# Fitting an antibody to a lysine- and arginine-rich site on a BON domain

Lysine and arginine pose a double problem for a binder: their charged tips favor water or a polar partner, while their hydrocarbon stems can pack against nonpolar groups. This site, on a BON domain-containing protein from Chitinophaga sedimenti, presents several of them across helices and neighboring loops. Structures and outcomes here are computed rather than measured, with each change in binding reflecting how a model rates that variant's interface.

Target sequence: MPQDIKKKIMAAFHRSATIDAKKVQVEIKGNKVVLTGVVRSLLESDDAREAALLAPGVDSVENRLVVEEDELVY

Starting antibody Fv: VH: EVQLVQSGAEVKKPGESLKISCRGSGYTFTDYYIGWVRQMPGKGLEWMGIIEPEDSFTRYSPSFQGQVTISADKSINTAYLQWSSLKASDTAMYYCARDEFDYELVTDFLDYWGQGTLVTVSS VL: DIQMTQSPSSLSASVGDRVTITCRASQSIYDNLNWYQQKPGKTPKLLIYAASSLQSGVPSRFSGSGSGTDFTLTISSLQPEDFATYYCQQGYFVYGLSFGQGTKVEIK

Backbone model:
């Protein structure tokens, strides 16, 4: 079950036009997903959180993604 | 034994519609995506798009977006590639393949292939 | 869009030769590079995925290496049944699972 949820989330990231799946780590704690890693923008961070939250069996997402320094200047 | 069996060769005229099929067996059909690959005569392989049979989620290569329709009927373990109006330039071999996603390696690859469906479009 | 460029486009070699085919991606794809074999008139067959992982049932004379943008398929001792066209493919982006243009290997 947890590995199935992780596979679905990673596939959604990998197949997304806006998410770099190689830079995002997914941890499953029961029905909670924890996202860590570095993304290029706040939009990418929100897209990743939303994609993870939509996965079957996920009740909540703890988003610990960090946006690259250059994007934060905006 | 994993098998993907495609529908037979087609000879069509420009402007006609066509729907070709790819039936999967020997595995849980809804656990894998199905990709479609075109090979024009004497040319290389071109990835056209994928479908997730469980929820019919599709993605197209930009070159094929709006040119074809990919669909699936999971109740009969079958994916489809469809044209509403064929052109002579659609003459090609069309392969379906099982798209495995390895989430630890974060990569897609086409591990099992159908035998191909030759589509010939001529006046 | 990711462009995949193979080199050479064709080659001739003798049985027993070591054969090397290269593939270059227009941007980094990490290790997400697959190799396929297509014999004349036959369906493509997966040889290697994720740059260096050998698919089940593929002879050990086939190996892959590389990461980032530059990748290599090696046949350590060419056999008569290895006459085929070889394709690389990036496996990183679904919308652009682009193939290289192919390398035809002919046996002398």

HC and LC mark the antibody's heavy and light chains, each numbered sequentially rather than by an antibody scheme. At the start, the HC loop CDR-H3 lies against the target's helical residues K6, K7, M10, H14 and K22, while the LC reaches toward target K22 and the loop around D20. Each variant makes a single edit to the parent, meaning the best design so far.

## The helical face and its edges

HC F101Y edits a CDR-H3 phenylalanine that packs against target M10, A11 and H14. Computed binding goes up, and the variant becomes the parent. Tyrosine gives up the A11 contact but stays against M10 and H14, adding a hydrogen bond to the M10 backbone. The hydroxyl probably helps by anchoring a ring that already fits.

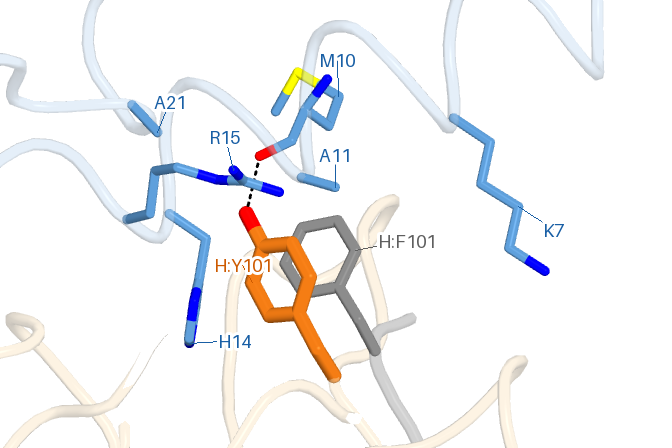
HC F101Y near target M10, A11 and H14, with the old side chain in gray, the new one in orange and target residues in blue. Only one of the repeated predictions is pictured each time, with dashes for its possible hydrogen bonds; the text follows the consensus of the predictions, so the two can differ.

In CDR-H2, HC R59V replaces an arginine that hydrogen-bonds to the backbone of target R15. This variant ranks lower, so arginine stays. The model cannot place the complex with confidence, which leaves its contacts unknown. A short, nonpolar valine cannot make that side-chain bond, but this explanation is tentative.

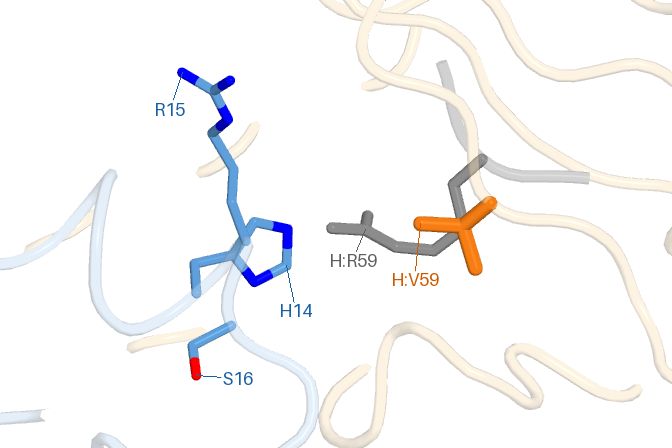
HC R59V beside target H14, R15 and S16.

LC N32L changes a CDR-L1 asparagine that hydrogen-bonds to target K22. It outperforms the parent in silico and is carried forward. Leucine packs against K22, and further contacts appear between HC V106 and target M10 and between LC V94 and target D20. Covering the lysine's stem may be worth more here than a hydrogen bond that water can also supply.

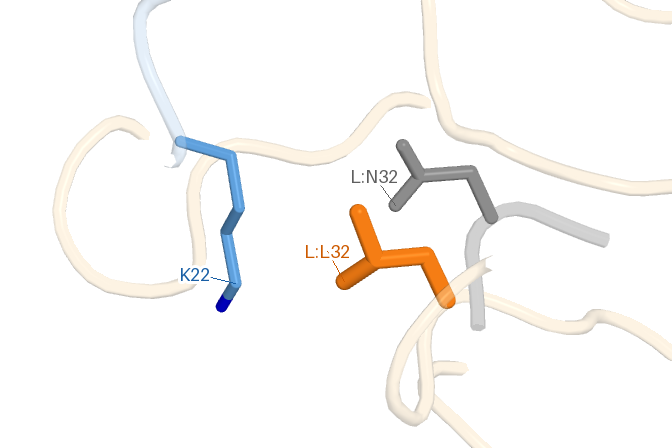
LC N32L next to target K22.

The CDR-H3 tyrosine replaced in HC Y103M hydrogen-bonds to target Q3 and lies across K6, K7 and M10. With methionine, computed binding goes down, and the edit is dropped. Only the K7 and M10 contacts survive, and HC Y101 loses its backbone bond as well. A flexible chain apparently cannot cover this stretch of helix as a broad ring with a polar tip does.

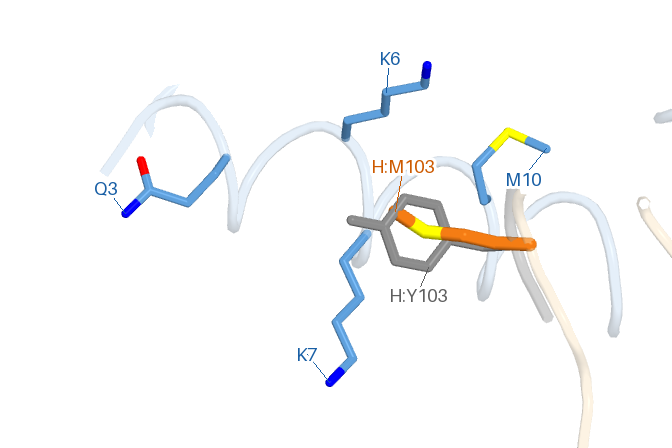
HC Y103M with target Q3, K6, K7 and M10.

## Around target R15, H14 and K22

HC D55Q neutralizes a CDR-H2 aspartate that forms a salt bridge with target R15. The variant ranks far lower and is set aside. Glutamine finds no lasting partner, HC E52 loses both its packing and its salt bridge with R15, and the HC Y101 backbone bond disappears. A new contact between LC V94 and target I19 does not compensate. The aspartate's charge likely helps organize the surroundings of R15.

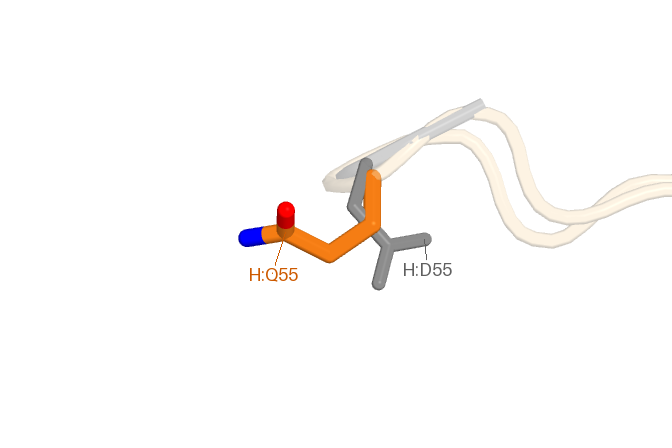
HC D55Q, with the old binder laid onto the new pose and no target residue close enough to draw.

The neighboring acid, changed by HC E52Y, both packs against target R15 and pairs with its charge. Computed binding is essentially unchanged, so the parent stands. Tyrosine only grazes R15, while HC Y33 gains a hydrogen bond to target H14 and HC Y101 stops packing on target M10. These shifts may cancel out, and this salt bridge seems more dispensable than the one from HC D55.

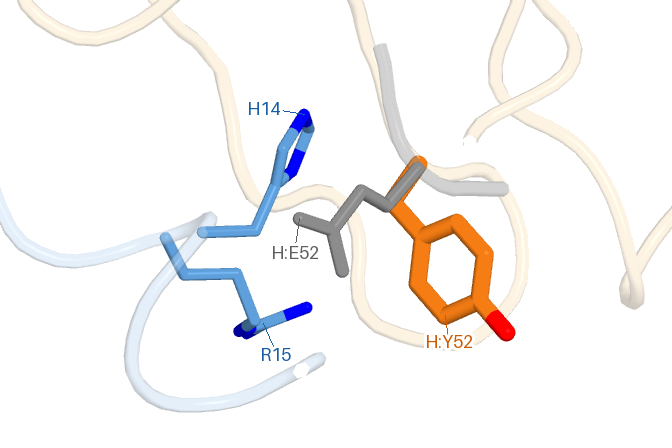
HC E52Y near target H14 and R15.

HC Y101H revisits the ring that touches target M10 and H14 and bonds to the M10 backbone. It underperforms badly in silico, and tyrosine is retained. Histidine keeps only the H14 contact. HC Y33 gains a bond to H14, but HC V106 leaves target M10 and LC L32 leaves target K22. Histidine is probably too small and polar to cover the methionine, which both phenylalanine and tyrosine reach.

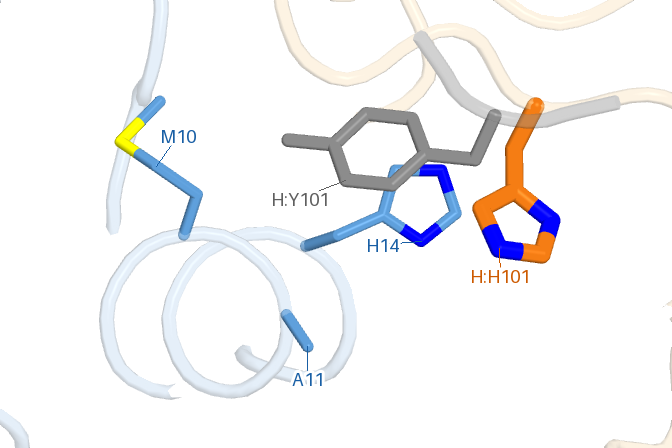
HC Y101H beside target M10, A11 and H14.

LC L32Q puts an amide back where leucine packs against target K22. Computed binding falls sharply, and the parent keeps its leucine. No reliable pose emerges, so the contacts cannot explain the size of the drop. Still, asparagine and glutamine both trail leucine, which suggests that this position favors a nonpolar side chain.

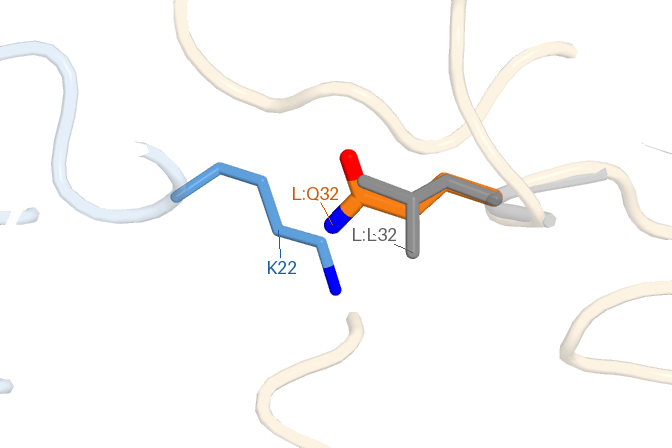
LC L32Q near target K22, with the variant laid onto the parent's pose.

HC F57Y adds a hydroxyl to a CDR-H2 ring resting against target R15. The variant ranks about level with the parent and is not adopted. Tyrosine preserves the packing and adds a hydrogen bond to the R15 backbone. The same substitution helps at HC position 101, but here the new bond may only repay the cost of displacing water.

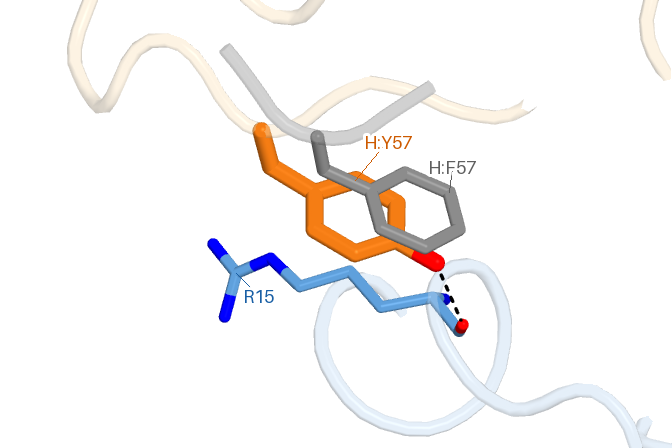
HC F57Y alongside target R15.

## CDR-L3 and the target from H14 to K22

LC F93L exchanges a ring that packs on target H14 for a branched aliphatic group. It ranks much lower and is discarded. Leucine still touches H14, and HC Y33 gains a bond to it. However, HC E52 no longer packs on target R15, HC V106 leaves target M10, and HC Y101 loses its backbone bond. The phenylalanine may therefore support the fit of the HC as well as its own contact.

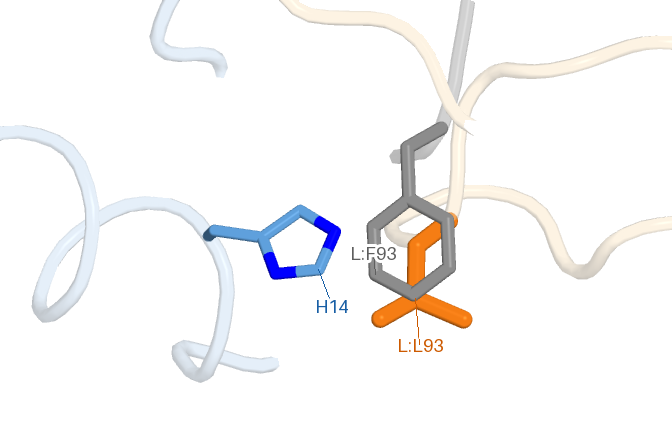
LC F93L against target H14.

LC Y95T shortens a tyrosine that only brushes target D20 and R40. Computed binding drops steeply, so the edit is not kept. Threonine has no consistent contact with the target, and packing is lost between HC V106 and target M10 and between LC V94 and target D20. The tyrosine's faint contacts hardly explain so large an effect; it may instead brace the loop.

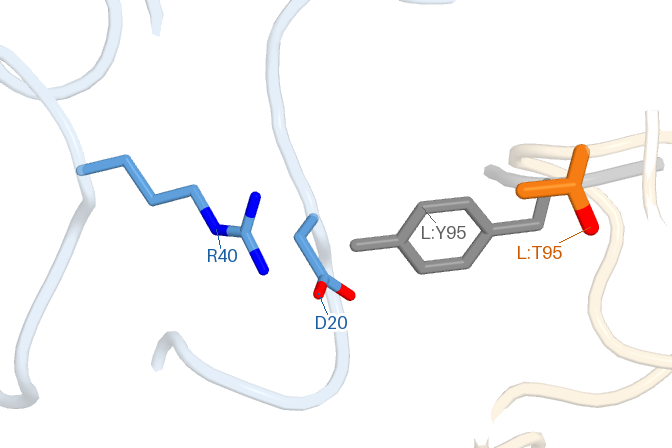
LC Y95T with target D20 and R40.

Next door, LC V94Y enlarges a valine that packs against target D20. This variant ranks higher and takes over as the parent. Tyrosine keeps the D20 contact and extends to target I19 and R40. The likely benefit is broader coverage of these loops, by a side chain that suits both nonpolar and charged neighbors.

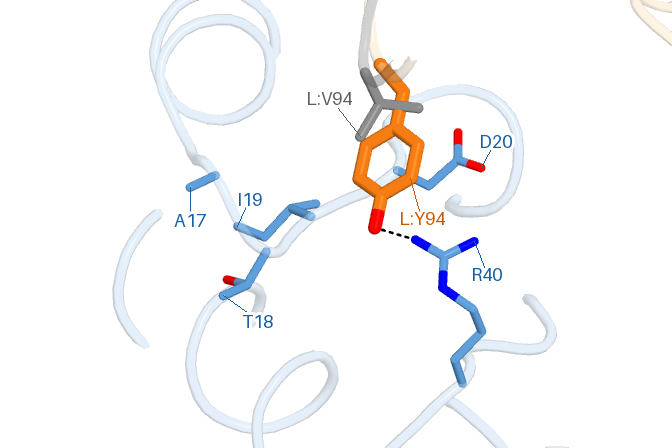
LC V94Y among target A17, T18, I19, D20 and R40.

LC F93S places a small polar group where phenylalanine meets target H14. It underperforms the new parent in silico by a wide margin and is dropped. Serine scarcely reaches H14, and although HC R59 gains a bond to the H14 backbone, HC Y101 again loses its bond to target M10. Together with the leucine result, this points to a need for the ring's size and flat shape.

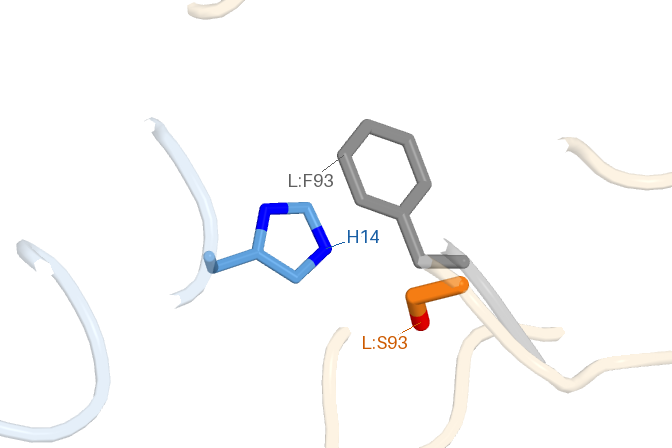
LC F93S near target H14.

LC Y92R replaces a tyrosine that hydrogen-bonds to target D20 and packs against D20 and K22. Computed binding goes down heavily, and tyrosine remains. Arginine could in principle pair with D20, yet it settles on no target residue. LC Y94 shifts from target D20 and R40 to A17, and HC V106 leaves target M10, although LC D31 gains a salt bridge with K22. Lost ring packing and repulsion from target K22 and K23 are plausible causes.

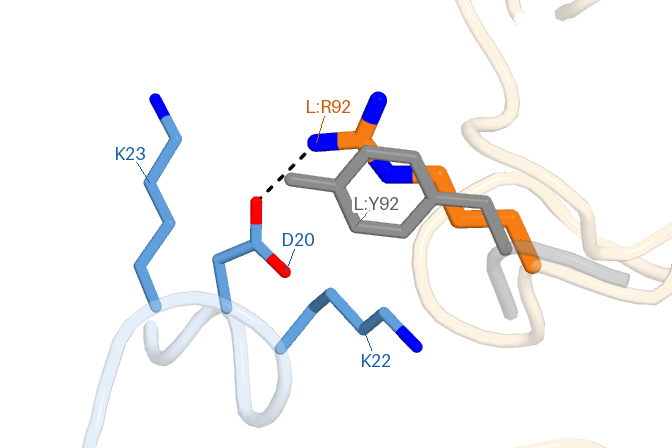
LC Y92R with target D20, K22 and K23.

## CDR-H2 and target R15

HC D55W puts a large aromatic group in place of the aspartate paired with target R15. The variant ranks lower, leaving the parent unchanged. Tryptophan packs against R15, and HC Y33 gains a hydrogen bond to target H14. That packing may explain why the loss is milder than with glutamine, though the parents differ. Neither neutral residue matches the acid.

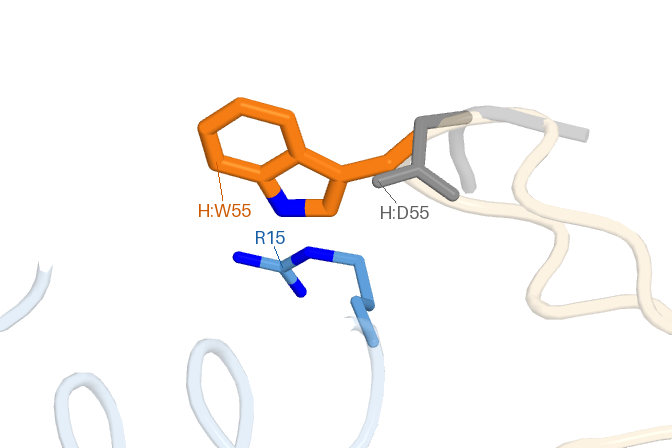
HC D55W beside target R15.

## What this target wants from a binder

The best design carries HC F101Y, LC N32L and LC V94Y. It ranks far above the starting antibody, and its interface is predicted with confidence.

Final sequence: VH: EVQLVQSGAEVKKPGESLKISCRGSGYTFTDYYIGWVRQMPGKGLEWMGIIEPEDSFTRYSPSFQGQVTISADKSINTAYLQWSSLKASDTAMYYCARDEYDYELVTDFLDYWGQGTLVTVSS VL: DIQMTQSPSSLSASVGDRVTITCRASQSIYDLLNWYQQKPGKTPKLLIYAASSLQSGVPSRFSGSGSGTDFTLTISSLQPEDFATYYCQQGYFYYGLSFGQGTKVEIK

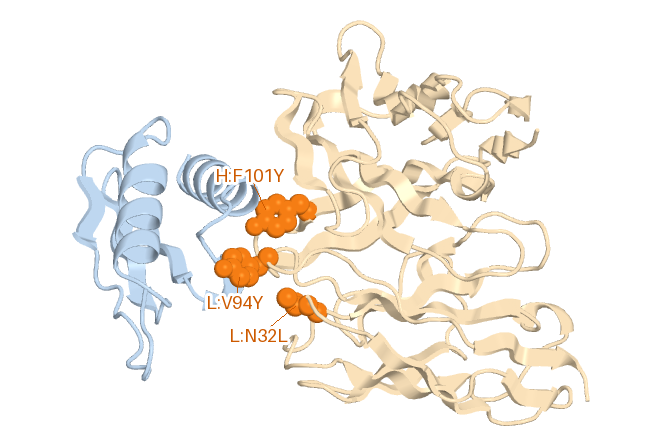
The whole final complex, with the target in pale blue, the binder in pale orange and side chains that differ from the start as orange spheres.

The predictions favor aromatic coverage of the target's helical face: tyrosine at HC 103 across Q3 to M10, tyrosine at HC 101 against M10 and H14, and phenylalanine at LC 93 against H14. Around the target's D20 loop they favor tyrosines at LC 92, 94 and 95, the last perhaps as structural support.

The target's basic residues call for different partners. Computed binding prefers nonpolar leucine at LC 32 against K22, but negatively charged aspartate at HC 55 against R15. Arginine at HC 59 is preferred over valine, while HC 52 and 57 both accept tyrosine without gain.

The predictions argue against shrinking the key rings, placing an amide at LC 32, neutralizing HC 55 or putting a positive charge at LC 92. An extra hydrogen bond does not by itself ensure better computed binding, and a residue with few target contacts can still matter greatly.